User: The target is thioredoxin from Sporolactobacillus laevolacticus: MKAIETTEQFQQLISSPKTIMVKFETNWCPDCKRLNMYIDDIIKDFDFEWYSNDRDQFPKLGEDYQVLGIPSLLAFKNGEKIAHLRADDQTPDDIRAYLNTIEA

The starting design is an 82-residue minibinder: GPKEELVNSYKNFRDWYFKFIKEPYPEEIKEKIERFKELVADLYFAVLYLGEDIDLENDPDFIEMVKLYNELEEYFKKLENR

Predicted complex (target, then binder):
Amino acid sequence: MKAIETTEQFQQLISSPKTIMVKFETNWCPDCKRLNMYIDDIIKDFDFEWYSNDRDQFPKLGEDYQVLGIPSLLAFKNGEKIAHLRADDQTPDDIRAYLNTIEA
Amino acid sequence: GPKEELVNSYKNFRDWYFKFIKEPYPEEIKEKIERFKELVADLYFAVLYLGEDIDLENDPDFIEMVKLYNELEEYFKKLENR
Repeated sequence: MKAIETTEQFQQLISSPKTIMVKFETNWCPDCKRLNMYIDDIIKDFDFEWYSNDRDQFPKLGEDYQVLGIPSLLAFKNGEKIAHLRADDQTPDDIRAYLNTIEA
Repeated sequence: GPKEELVNSYKNFRDWYFKFIKEPYPEEIKEKIERFKELVADLYFAVLYLGEDIDLENDPDFIEMVKLYNELEEYFKKLENR
């Protein structure tokens, strides 16, 4: 999963007419470590582009999109947030159900 | 118990940390935050997600984590009351 390196890159990515998934996380968060153990097995079954965003590195992005918990899985299309899951207490099945609701 | 204390310490700190993520912390507070992050991340993951059987009450890292939590809690509560 490719990491967001600048806020300008983020803005360009989310302007896509295709759905772009962004995982908001930190490198110290134990819930993020848990998610990372299995999320690759989940996302291979869906046709989304995925990026990771370090919430500590880019605090304004987290504020702008109301990311109040980590990890969080946000979907963007045409510059707009179209879906949002706070995932710190979600199971793999919960995450699959969430992704099934999202327009590609 | 100590497992419940670990969970509550992480969750309360996480909520304060992101609420005040732009705060210009004093250097002493910054150091405590970074040490707490290190301790809680390792302990929480090991105990809660890997299921390791750690004697937390006698674990030096847990004892240090609790001390830092209490100091950070005092600081963050003052920020909330500004």

How does it sit on the target?

Advisor: The structures and binding effects here are computed, so take them as plausible estimates rather than measurements. The binder uses its first two helices and the loop between them. Its Y10, F13, Y17, F18 and K37 gather around target W28, while Y10, Y44 and Y49 cover target P30. Target D31 takes hydrogen bonds from binder Y10 and Y49 and a salt bridge from R14. On one flank, binder D42 and F45 meet target K33, with F45 also reaching target M37. On the other, loop residues I21 and K22 meet target P59 and E63, respectively.

User: With that design as the parent, what does F18M+F45Y do?

Advisor: The variant ranks about level, so the parent stays. In helix 1, M18 keeps the phenylalanine's contacts with target R55 and I70 but lets go of T26 and W28. In helix 2, Y45 lies against target K33 and M37 as before. Both side chains remain bulky and largely nonpolar, which may be enough here.

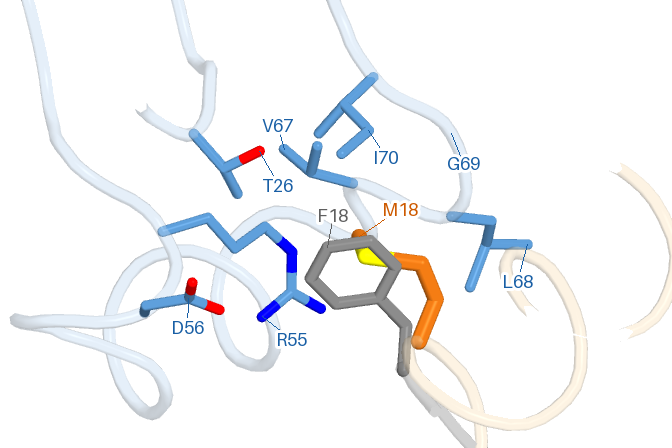
F18M near target T26, R55 and I70, with the old side chain gray, the new one orange and target residues blue. Each close-up shows one of several predicted models, with close polar atoms joined by dashes; the description keeps to bonds found in a majority of the models.

User: What about Y17L+Y49H?

Advisor: Computed binding goes down sharply, and the variant is dropped. In the parent, Y17 rests on target W28 and hydrogen-bonds to D56, while Y49 hydrogen-bonds to target D31. Leucine has no hydroxyl and histidine has less reach, but the model cannot place this variant reliably, and either change could be responsible.

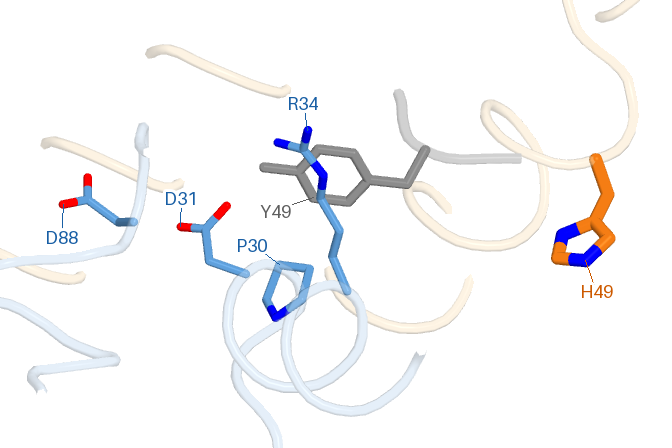
Y49H laid onto the parent's pose, near target P30, D31 and R34.

User: And K22E, in the loop?

Advisor: This is a better predicted binder and becomes the parent. K22 forms a salt bridge with target E63, whereas E22 leans on target P59 and brings a negative charge close to E63. That would ordinarily be unfavorable, so the contacts do not readily explain the gain.

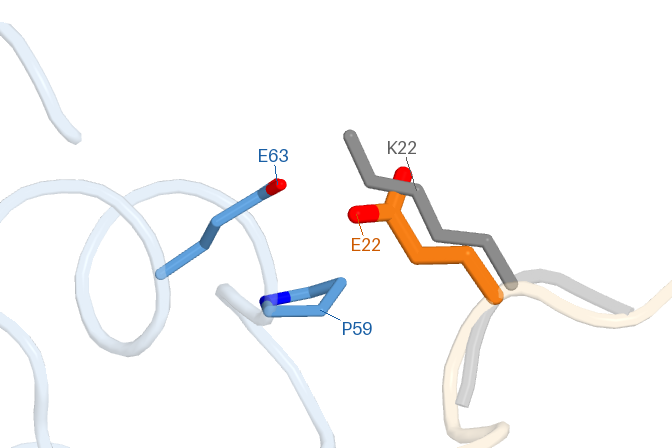
K22E with target P59 and E63.

User: What happens with W16K+A41G?

Advisor: The pair is predicted to improve binding, and both changes carry forward. Position 16 in helix 1 has no lasting contact with the target as either residue. Position 41 in helix 2 only grazes target W28, P30 and K33, before and after. No new contact accounts for the result, and neither change can be credited alone.

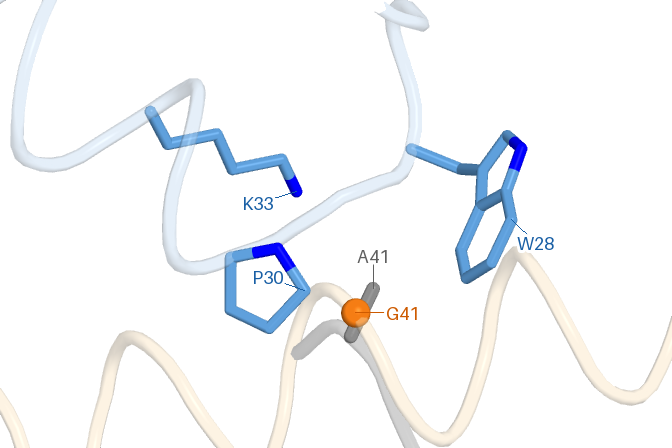
A41G with target W28, P30 and K33.

User: How does L50V fare?

Advisor: Computed binding is essentially unchanged, and the parent keeps L50. That leucine just brushes target M37, and the shorter valine makes no consistent contact. This edge of helix 2 seems to contribute little.

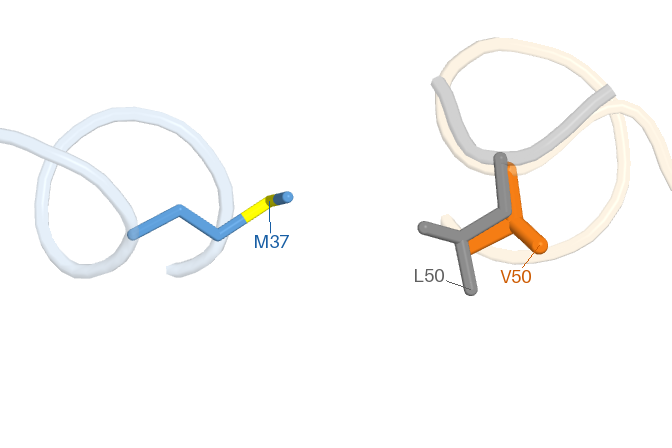
L50V with target M37.

User: What about E22Q+Y25F?

Advisor: The variant ranks higher and is the new parent. Q22 still rests on target P59, and its neutral amide hydrogen-bonds to E63, where the glutamate faced a like charge. Loop position 25 stays clear of the target with either ring. Relief of repulsion is a plausible reason, though the two changes are not separated.

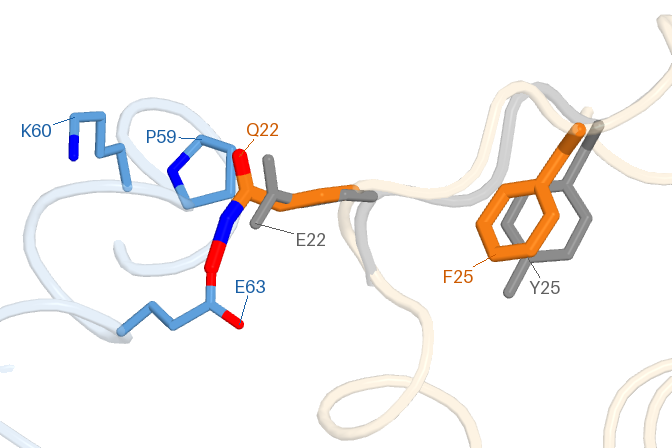
E22Q+Y25F with target P59, K60 and E63.

User: And Y10E+Q22F?

Advisor: By the model, it is far less likely to bind, so the parent stands. E10 still touches target W28 and P30 but loses the tyrosine's hydrogen bond to D31, an acid that a glutamate would tend to repel. F22 lies against target P59 and E63 without a hydrogen bond. Binder D42 and F45 also lose their hold on target K33, so the disturbance extends beyond the changed positions.

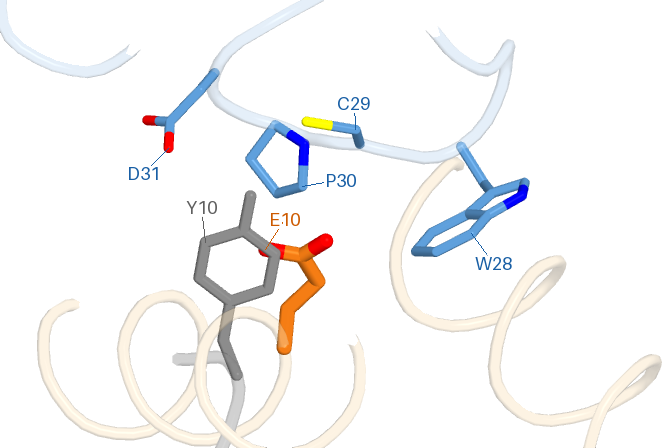
Y10E with target W28, C29, P30 and D31.

User: What does Y10H+F45M give?

Advisor: A much poorer predicted binder, which is set aside. H10 sits on target C29 and P30, no longer engaging W28 or D31. M45 leaves target M37 and hardly reaches K33. Binder Y49 loses its hydrogen bond to target D31 too, suggesting that the contacts around this aspartate depend on one another.

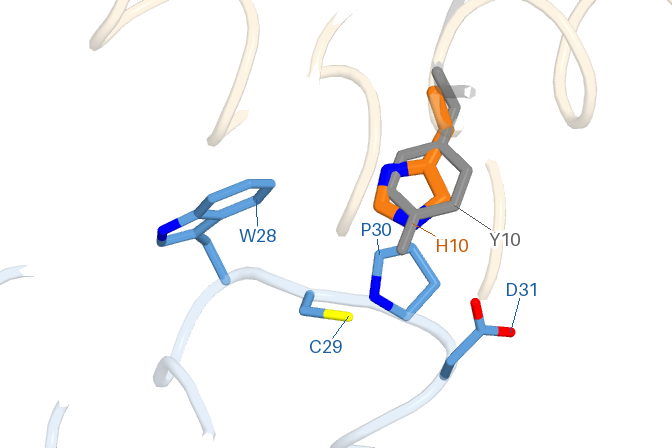
Y10H with target W28, C29, P30 and D31.

User: How about Y10V+Q22I?

Advisor: It ranks far lower and is not kept. Both branched, nonpolar side chains give up hydrogen bonding, which Y10 supplies to target D31 and Q22 to target E63. With no dependable structure for this complex, that explanation comes only from the parent's contacts.

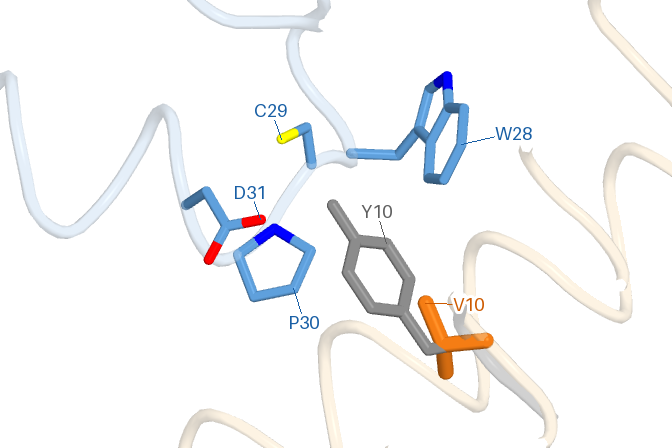
Y10V laid onto the parent's pose, near target W28, C29, P30 and D31.

User: What happens with F18S+G41A?

Advisor: These changes are predicted to impair binding severely, and the parent is retained. F18 spans target T26, W28, R55 and I70, while the small S18 offers only a hydrogen bond to R55. Binder Y17 also loses its hydrogen bond to target D56. A41 skims the same surface as glycine and was present in earlier parents, so lost bulk at 18 is the likelier cause.

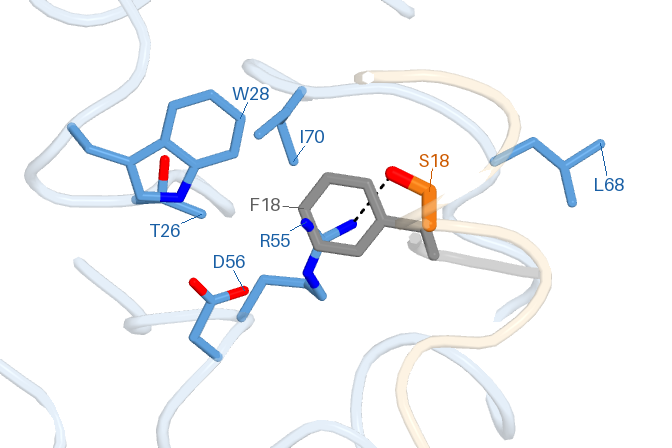
F18S with target T26, W28, R55 and I70.

User: And R14K+Y49R?

Advisor: Computed binding falls steeply, so neither change is adopted. K14 preserves the arginine's salt bridges to target D31 and D88, and adds packing against I70 and a hydrogen bond to its backbone. R49, however, has no stable contact, whereas the tyrosine lies on target P30 and R34 and hydrogen-bonds to D31. The contacts point toward position 49.

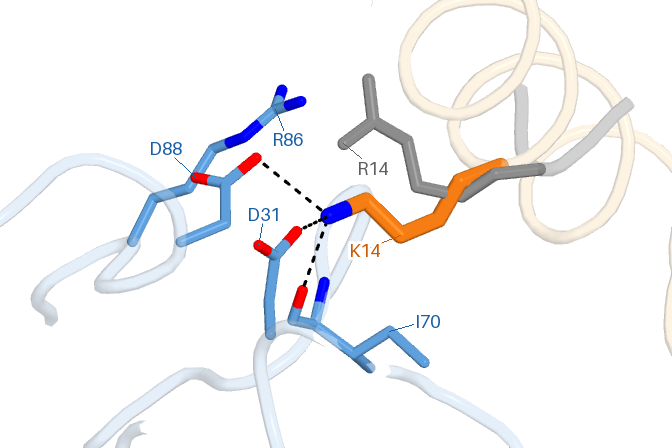
R14K with target D31, I70, R86 and D88.

User: What does Y10F do alone?

Advisor: It ranks lower, and Y10 stays. The ring still covers target W28 and P30 and now touches C29, but without the hydroxyl it cannot hydrogen-bond to D31. Binder R14 loses its salt bridge to target D31 as well. Since only the hydroxyl is removed, that group probably helps organize the polar contacts here.

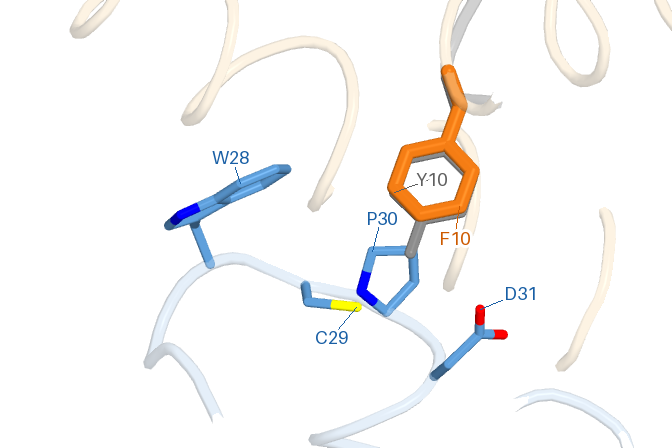
Y10F with target W28, C29, P30 and D31.

User: And Y10F+Q22H?

Advisor: This too is a poorer predicted binder than the parent and is left behind. H22 retains the contact with target P59 and the hydrogen bond to E63. F10 again loses target D31, as does binder R14. The resemblance to Y10F alone suggests that histidine at 22 neither rescues the loss nor adds much to it.

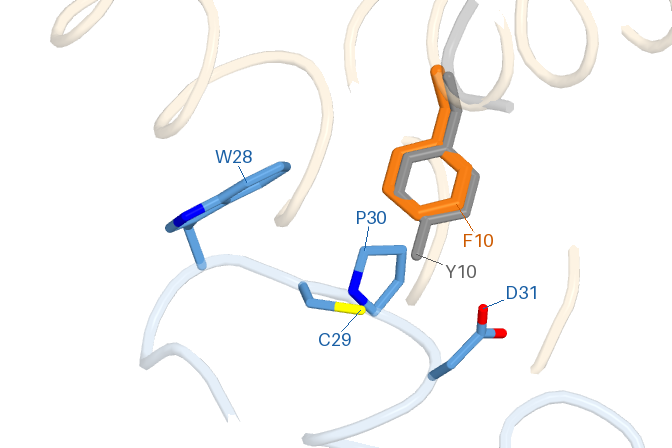
Y10F in the double variant, with target W28, C29, P30 and D31.

User: What about Y49R by itself?

Advisor: The model makes it much less likely to bind, so Y49 remains. R49 gives up the contacts with target P30, D31 and R34. Binder Y10 also leaves target D31, and the salt bridge from binder D42 to target K33 breaks. A flexible, positive side chain may be a poor substitute for a ring beside target R34. This change could account for the R14K+Y49R result without any harm from K14.

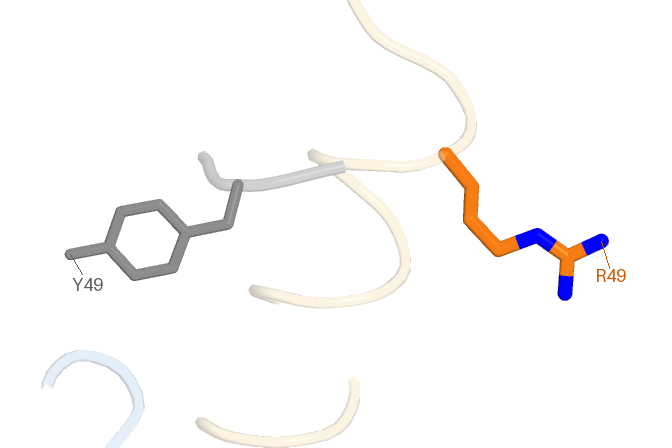
Y49R, with the parent binder laid onto the new pose and no target residue close enough to be drawn.

User: How does K37F+Y49W compare?

Advisor: Computed binding goes down, and the parent holds. In helix 2, F37 keeps the lysine's contact with target W28 but cannot form its salt bridge to D56. W49 reproduces the tyrosine's packing on target P30 and R34 and its hydrogen bond to D31. However, binder Y10 loses target D31, and binder F13 loses target W28. The missing charge, the larger ring or both could be responsible.

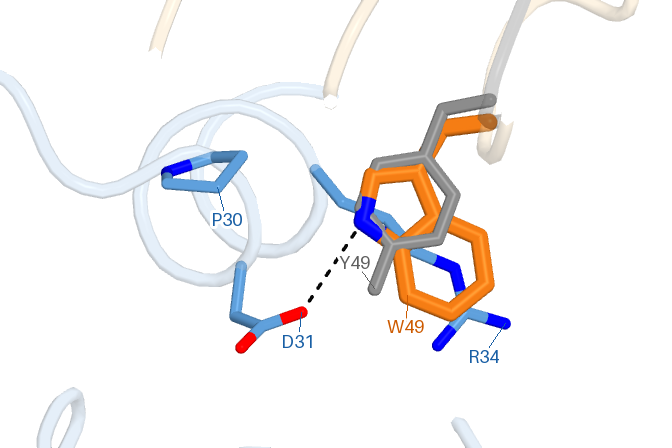
Y49W with target P30, D31 and R34.

User: What about Y10S+K37F?

Advisor: The variant ranks far below the parent and is discarded. Serine has a hydroxyl but lacks the ring that carries it to target D31, and F37 again removes a charge partner for target D56. The predicted placement is too uncertain to show what contacts survive.

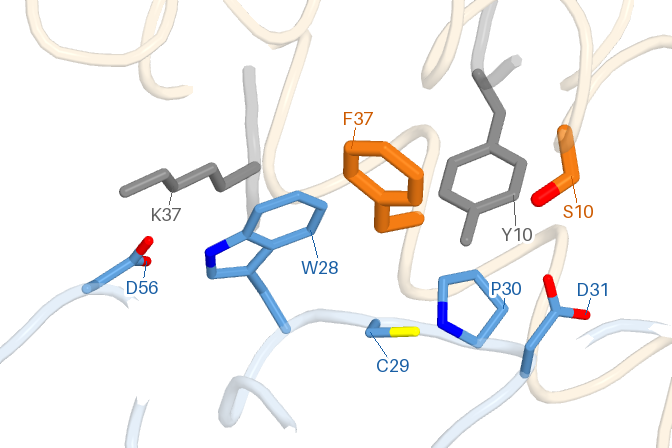
Y10S+K37F with target W28, C29, P30, D31 and D56.

User: And D15S+F18I?

Advisor: Predicted binding holds about steady, so the parent is unchanged. In helix 1, D15 only fleetingly meets target R86, and S15 has no regular partner. I18 trades the phenylalanine's contacts for target L68 and G69. Taken with the methionine and serine variants, this suggests that position 18 needs hydrophobic bulk more than a ring.

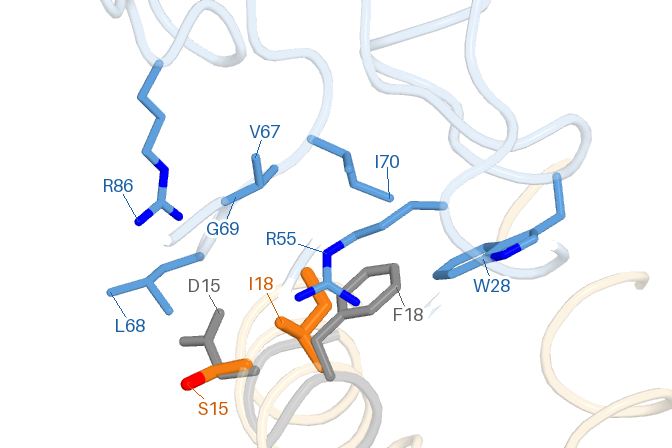
D15S+F18I with target W28, R55, L68, G69, I70 and R86.

User: Which design is best overall?

Advisor: The parent carrying W16K+K22Q+Y25F+A41G, which ranks far higher than the start and has a confidently predicted interface. Its sequence is: GPKEELVNSYKNFRDKYFKFIQEPFPEEIKEKIERFKELVGDLYFAVLYLGEDIDLENDPDFIEMVKLYNELEEYFKKLENR

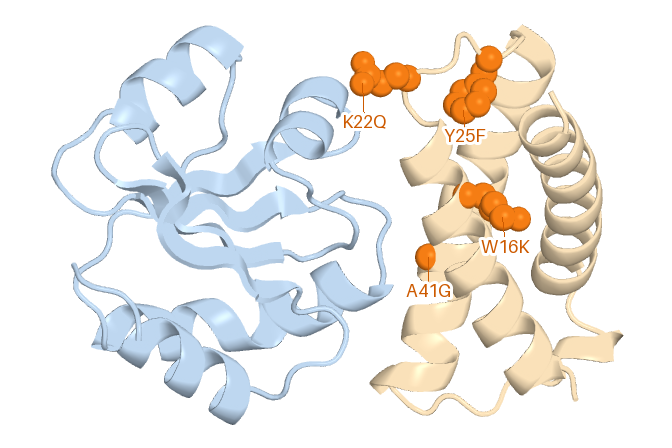
The whole final complex, with the target pale blue, the binder pale orange and side chains that differ from the start as orange spheres.

User: What does this target want from a binder?

Advisor: The predictions favor aromatic rings over target W28 and P30, with hydrogen-bond donors reaching D31. Tyrosines at binder positions 10 and 49 provide both ring and donor, and have the clearest support, since Y10F and Y49R each rank lower on their own. Binder F13, Y17 and Y44 complete the aromatic cover, though their individual contributions are not isolated.

Around that core, the preferred design has a large hydrophobic side chain at 18, a ring at 45 against target K33 and M37, and a neutral hydrogen-bond donor at 22 beside target E63. Its charges complement the target's: binder R14 faces target D31 and D88, binder K37 faces target D56, and binder D42 faces target K33.

The predictions argue against removing the hydroxyl or ring at 10 and against arginine at 49. From paired changes, they also caution against a small polar residue at 18 or an uncharged one at 37. The gains all come from changes at the rim or away from the target, with the core side chains left in place.